# A nanobody meets a DUF2384 protein, side chain by side chain

The target was a DUF2384 domain-containing protein from an Actinomycetes bacterium.

Target sequence: MTYEDNLNGRIESERIDRLAEWLEATIGPRLTAMATATTAIEVGRIAHGKEDPPDELERRLRNLYAVVRLLTQRDRTDTPNEWLMAPNPELQNRTPVEALREGESPAPVWFAASPTF

Starting nanobody: EVQLVESGGGLVQPGGSLRLSCAASGFTLDNYFDAWFRQAPGKEREGVSGILNSNGRTYYADSVKGRFTISSDNAKNTVYLQMNSLRPEDTAVYYCARIPADFTVIGNEDDIGYWGKGTLVTVSS

Modelled complex:
């Protein structure tokens, strides 16, 4: 059984323009741009289908999308924006935006977005 | 076939210890984050601990810091969770997950990474 066979149930990736549109609507263009090391103008052009992102920006947008989707799917007392901009002890007191912007793997940030008791 | 198989769960008294193991097979990922999650009845699944394979950095939920230790044995492709000073509130099904260090191939965050079937830990008198 190959790696690809075992992933047969994998969901197709969202189109990048729909993903960017959702991020703008959910956390706004400015925070989206900060977390992905780009500009709000570029995010807007991608969201409206006016340009395709470079590979690195697409990677960063998809990483951010995974984190924000987790934040919106849970019963929380904070908003995604509040969480993303607050220093986080699990991230060495950096904000999640800072961690994502600096290109560290999104996996620890996604893990920190999970609830704890 | 890609698999994560947890073992080491069981019944233990408060103050006791258990060591969980997660054996990974069939993976071709170069960079990944191995993590333990847990879910108690009626509660959301929550993160417990994780380790990033590229640099060995470890991460812990505040509720387990100082009591739990995550480690890995790369030769055996196995990650461990040493659980000490166990409390009744640690009772849960514990899941091992291997999460790609980059999410570009995963479309649904509920499906991010690969997950084991879980192992039950019960802490009770």
């Amino acid at each position: 059984m190959t790696y690809e066979d075992n992933l047969n149930g994998r969901i197709e990736s969202e189109r990048i323009d729909r993903l960017a549109e959702w991020l703008e609507a959910t956390i706004g263009p400015r925070l989206t741009a900060m977390a992905t090391a780009t500009t709000a103008i570029e995010v807007g052009r991608i969201a409206h289908g006016k340009e395709d992102p470079p590979d690195e920006l697409e990677r960063r947008l998809r990483n951010l999308y995974a984190v924000v989707r987790l934040l919106t799917q849970r019963d929380r007392t904070d908003t995604p924006n509040e969480w993303l901009m607050a220093p986080n002890p699990e991230l060495q007191n950096r904000t999640p935006v800072e961690a994502l912007r600096e290109g560290e793997s999104p996996a620890p940030v996604w893990f920190a977005a999970s609830p704890t008791f | 076939e890609v698999q994560l198989v947890e073992s080491g769960g069981g019944l233990v008294q408060p103050g006791g210890s258990l060591r969980l193991s997660c054996a990974a097979s069939g993976f071709t990922l170069d960079n990944y984050f191995d993590a333990w999650f847990r879910q108690a009845p009626g509660k959301e699944r929550e993160g417990v601990s994780g380790i990033l394979n590229s640099n060995g950095r470890t991460y812990y939920a505040d509720s387990v810091k100082g009591r739990f230790t995550i480690s890995s044995d790369n030769a055996k492709n196995t990650v461990y969770l040493q659980m000490n000073s166990l409390r009744p509130e640690d009772t849960a099904v514990y899941y091992c997950a291997r999460i790609p260090a980059d999410f570009t191939v995963i479309g649904n965050e509920d499906d991010i990474g690969y997950w084991g079937k879980g192992t039950l830990v019960t802490v009770s008198s």

All structures and binding effects described here were computed, and only experiments could confirm them.

## CDR3 and the target's arginines

The first candidate changed the nanobody's aspartate 102 to glycine, in the CDR3 loop, and predicted affinity fell. Asp102 had rested against target Arg59 and formed a salt bridge with it. Glycine, with no side chain to offer, only grazed that area. The starting design remained the baseline.

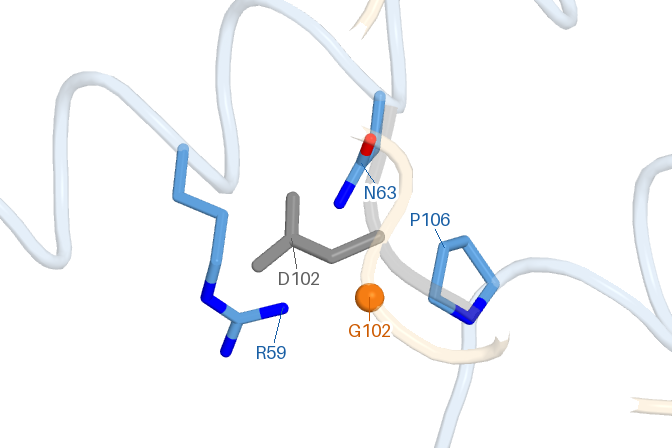
Aspartate 102 to glycine, with the old side chain in gray, the new residue in orange and target Arg59, Asn63 and Pro106 in blue. In every panel, a dashed line is a polar contact in that particular model; some don't hold up in repeat predictions, and the text doesn't count them.

The next candidate combined threonine 28 to lysine in CDR1 with glutamate 109 to tyrosine in CDR3. It ranked better and became the baseline. Glu109 had formed a salt bridge with target Arg69, whereas the tyrosine lay against Tyr65, Ala66 and Arg69 on that helix. This broader contact may have outweighed the loss of both that bridge and the one from binder Asp102. Position 28 had no lasting target contact before or after, though neither replacement was tested alone.

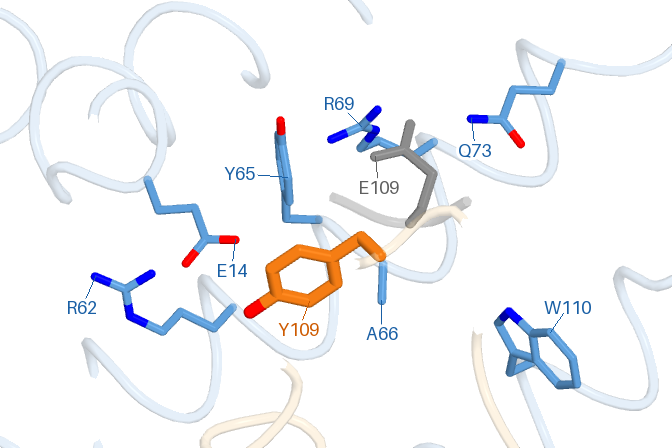
Glutamate 109 to tyrosine, with target residues including Tyr65, Ala66 and Arg69.

## CDR1 and target Phe111

Changing phenylalanine 33 to isoleucine in CDR1 was predicted to be highly damaging. The phenylalanine ring had covered target Ala107, Pro108 and Phe111, and without it the nanobody could not be placed reliably. Isoleucine is also hydrophobic, so the ring's size and flat shape probably mattered.

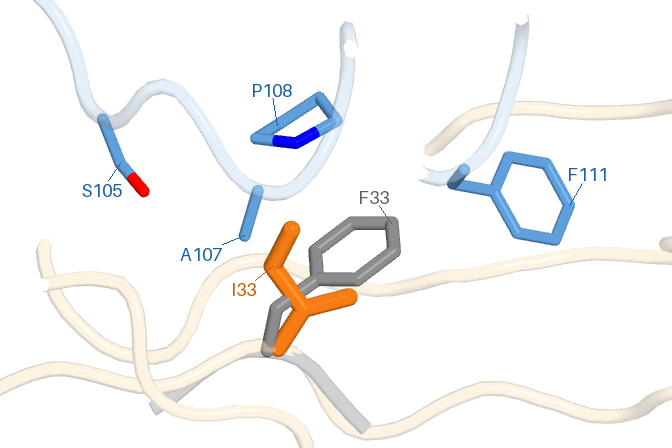
Phenylalanine 33 to isoleucine, overlaid on the earlier pose beside target Ala107, Pro108 and Phe111.

Pairing phenylalanine 33 to tyrosine with aspartate 102 to leucine had a strongly negative predicted effect. No dependable binding arrangement emerged. Tyrosine added a hydroxyl at a nonpolar patch, while leucine removed a charge near target Arg59 and Asn63, which Asp102 only brushed in this baseline. Either could have been responsible.

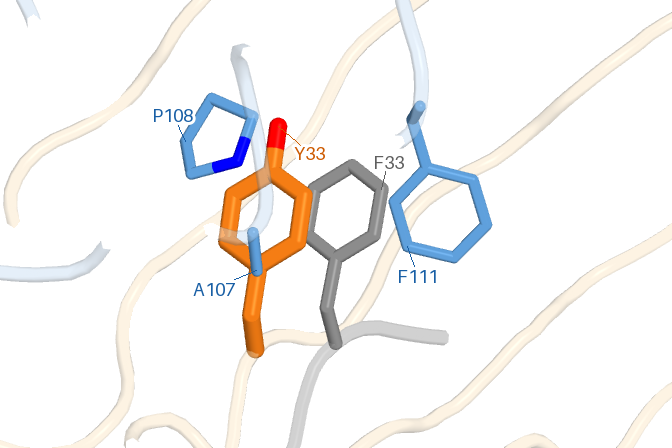
Phenylalanine 33 to tyrosine, near target Ala107, Pro108 and Phe111.

## CDR2 and CDR3 around target Ser105

Another candidate changed leucine 52 to threonine in CDR2 and isoleucine 112 to tyrosine in CDR3. Predicted affinity fell sharply. Leu52 had leaned on target Ser105, but the smaller threonine only skimmed Pro108. Tyr112 still met target Trp110, as isoleucine had, while nearby binder Asp110 lost its salt bridge to target Arg69 and its hydrogen bond to Gln73. The effects of the two replacements could not be separated.

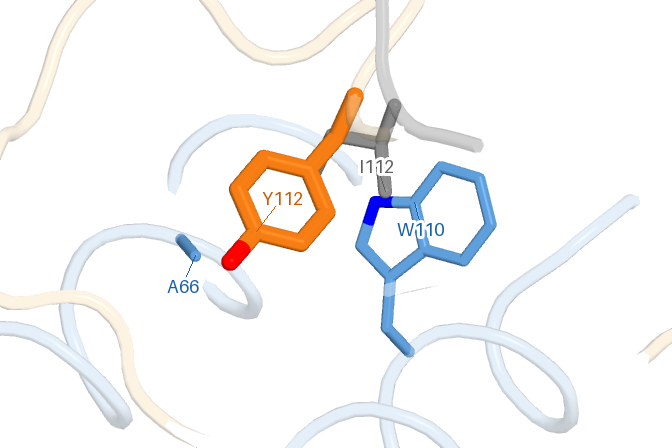
Isoleucine 112 to tyrosine, beside target Ala66 and Trp110.

Aspartate 102 to leucine was then tried alone and ranked far worse. Leucine made only glancing contact with target Arg59 and Pro106, and the nanobody shifted. Binder Phe103 lost its backbone hydrogen bond to target Asn63, and binder Thr104 and Tyr109 came away from target Arg59 and Tyr65, respectively. Since leucine alone was so costly, the earlier pairing revealed little about tyrosine at position 33.

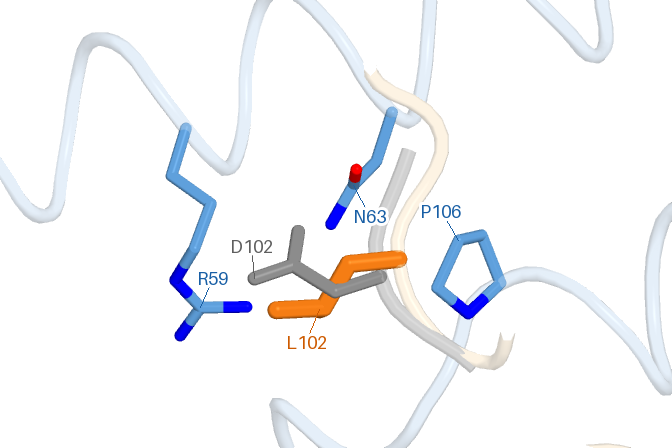
Aspartate 102 to leucine, near target Arg59, Asn63 and Pro106.

At the same position, aspartate 102 to tyrosine was predicted to be very harmful. The ring hardly engaged target Arg59, Ser105 or Pro106, and the hydrogen bond between binder Phe103 and target Asn63 again disappeared. Larger, less polar side chains here seemed to unsettle the neighboring backbone.

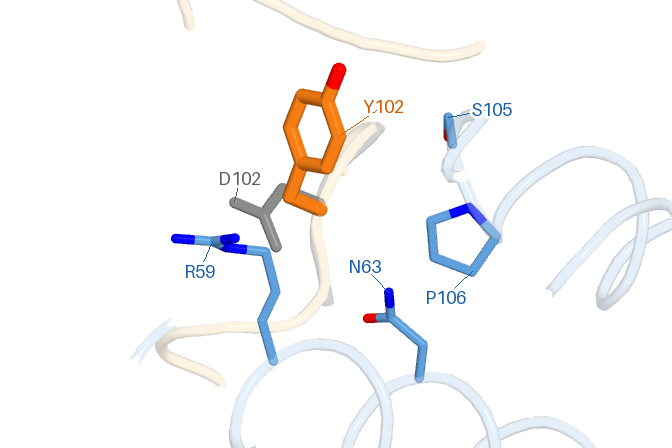
Aspartate 102 to tyrosine, with target Arg59, Asn63, Ser105 and Pro106.

Tyrosine 59 to glutamine in CDR2 came together with alanine 101 to glutamine in CDR3, and the candidate ranked far worse. Tyr59 had touched target Leu91, Gln92 and Pro108 and hydrogen-bonded to Glu104, while the backbone of binder Ala101 had bonded to target Ser105. The variant gave no trustworthy complex to inspect. Losing the ring or crowding the alanine's site were both plausible causes.

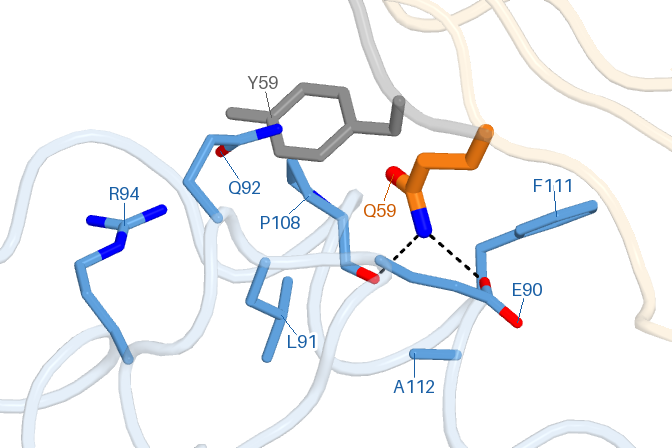
Tyrosine 59 to glutamine, among target residues including Leu91, Gln92 and Pro108.

## The helix bearing target Trp110

With isoleucine 99 to valine in CDR3, predicted affinity rose, and the candidate became the baseline. Isoleucine had contacted target Ala107 and Trp110; valine, one carbon smaller, kept the tryptophan contact. The binder's framework residues Phe37 and Trp115 gained contact with that same tryptophan, and binder Asp102 recovered its salt bridge to target Arg59. Trimming the side chain may have let its neighbors settle closer.

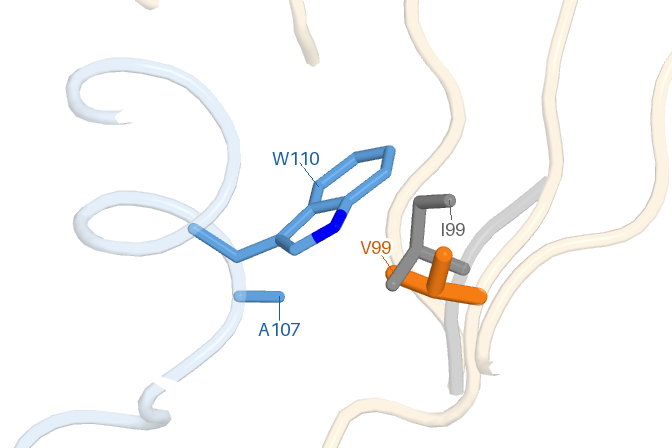
Isoleucine 99 to valine, beside target Ala107 and Trp110.

Alanine 97 to valine, at the base of CDR3, was predicted to be tolerated, with essentially no change in rank. Valine pressed against target Trp110, which alanine had scarcely reached, but the added contact brought no evident benefit. The baseline kept alanine.

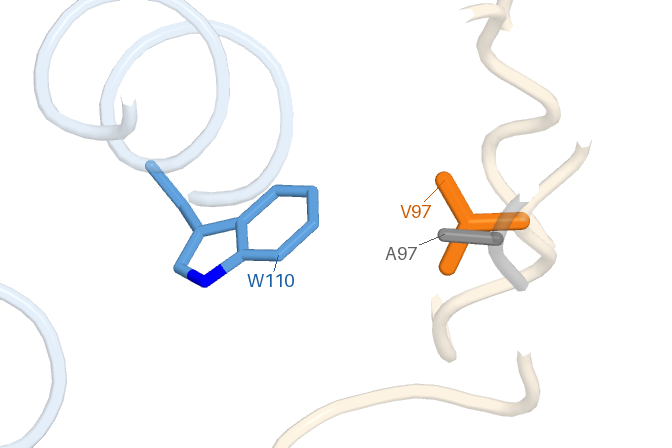
Alanine 97 to valine, next to target Trp110.

Changing tyrosine 59 to lysine in CDR2 sent predicted affinity steeply down. In this baseline, the tyrosine had hydrogen-bonded to target Glu104 and lain against Pro108 and Phe111. Lysine could in principle pair with the glutamate, yet no reliable placement was found. A flexible, charged chain was apparently a poor substitute for the ring.

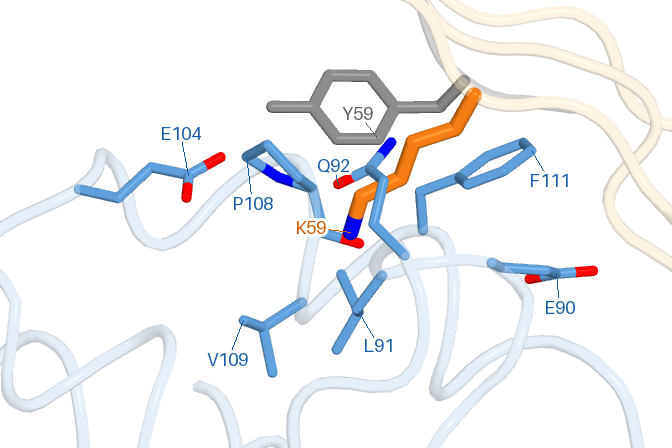
Tyrosine 59 to lysine, overlaid on the earlier pose near target Glu104, Pro108 and Phe111.

## Target Asn63 and the surrounding binder loops

Aspartate 102 to asparagine was predicted to be advantageous and was carried into the baseline. The neutral amide gave up the salt bridge but stayed against target Arg59 and added a hydrogen bond to Asn63. Elsewhere, binder Gly47 and Tyr109 gained backbone hydrogen bonds to target Ser114 and Trp110, respectively, although binder Thr104 lost contact with target Arg59 and Arg62. Set beside glycine, leucine and tyrosine, this suggested that position 102 needed a compact polar side chain more than a negative charge.

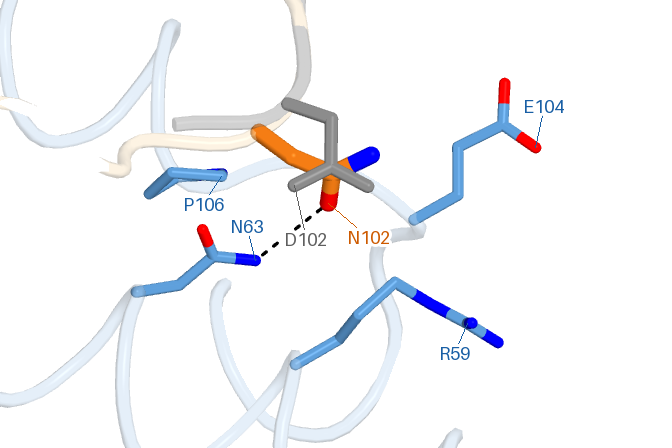
Aspartate 102 to asparagine, with target Arg59, Asn63, Glu104 and Pro106.

For phenylalanine 33 to leucine in CDR1 plus asparagine 55 to histidine in CDR2, the predicted effect was strongly negative. The resulting complex was too uncertain to interpret. Asn55 had only brushed target Glu104, whereas Phe33 had covered the nonpolar patch around target Phe111. The earlier isoleucine result made the lost ring the likelier cause, without clearing the histidine.

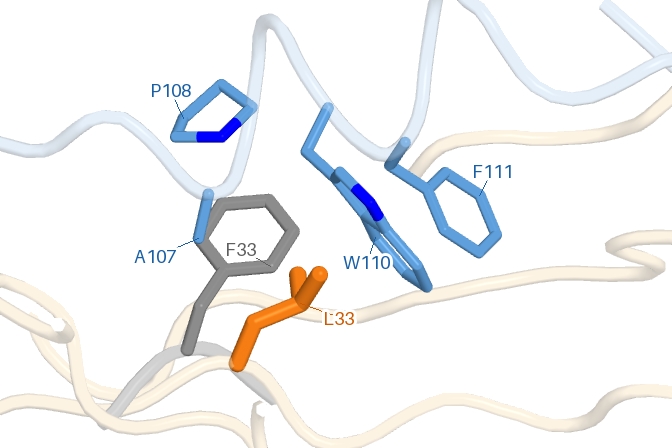
Phenylalanine 33 to leucine, near target Ala107, Pro108, Trp110 and Phe111.

A candidate joining leucine 52 to isoleucine in CDR2 with glycine 107 to tyrosine in CDR3 ranked worse. Position 52 traded target Glu104 and Ser105 for Pro108. Gly107 had sat loosely by target Leu70 and Gln73, while the tyrosine reached target Ser13. The nanobody shifted, gaining some CDR3 contacts but losing backbone hydrogen bonds from its Gly47 and Thr58 to target Ser114 and Gln92. Those losses may have outweighed the gains, whichever replacement caused them.

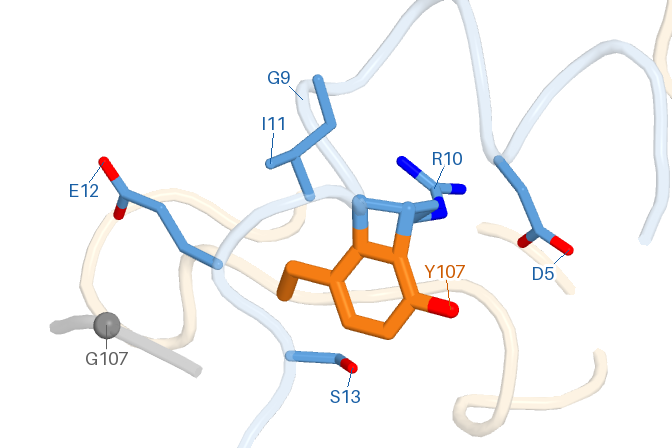
Glycine 107 to tyrosine, with the old binder overlaid on the new pose near target Ile11, Glu12 and Ser13.

Valine 99 to tryptophan in CDR3 was predicted to be severely damaging. The large ring still met target Trp110 but lacked valine's contact with Ala107, and the nanobody moved. New contacts formed with target Leu7 and Gly9, while binder Phe37 left target Trp110 and binder Gly47 lost its bond to target Ser114. Like the preference for valine over isoleucine, this pointed to limited room at position 99.

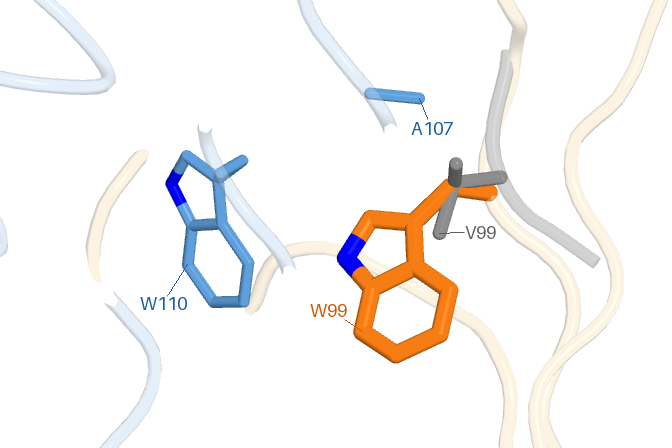
Valine 99 to tryptophan, beside target Ala107 and Trp110.

## The interface as a whole

The best design carried threonine 28 to lysine, isoleucine 99 to valine, aspartate 102 to asparagine and glutamate 109 to tyrosine. It ranked far better than the start, and its interface was predicted with confidence.

Final nanobody: EVQLVESGGGLVQPGGSLRLSCAASGFKLDNYFDAWFRQAPGKEREGVSGILNSNGRTYYADSVKGRFTISSDNAKNTVYLQMNSLRPEDTAVYYCARVPANFTVIGNYDDIGYWGKGTLVTVSS

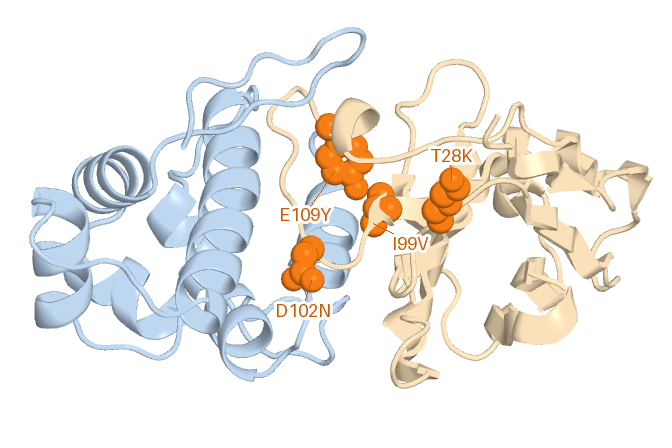
The final complex, with the target in pale blue, the binder in pale orange and side chains that differ from the start as orange spheres.

The predictions favored a binder that surrounded target Trp110 and Phe111 with well-fitted hydrophobic side chains. Binder Phe37, Val99, Phe103, Tyr109, Ile112 and Trp115 gathered around the tryptophan, while binder Phe33 and Tyr59 covered target Pro108 and Phe111. Backbone hydrogen bonds from binder Ala101 and Phe103 tied CDR3 to target Ser105 and Asn63.

On the binder, the favored choices were the original aromatic rings at 33 and 59, a small hydrophobic residue at 99 and a compact hydrogen-bonding one at 102. Tyrosine at 109 probably helped too, although it was never isolated. The predictions argued against giving up either original ring, removing the side chain at 102, or adding hydrophobic bulk at 99 or 102, where it cost contacts elsewhere in the interface.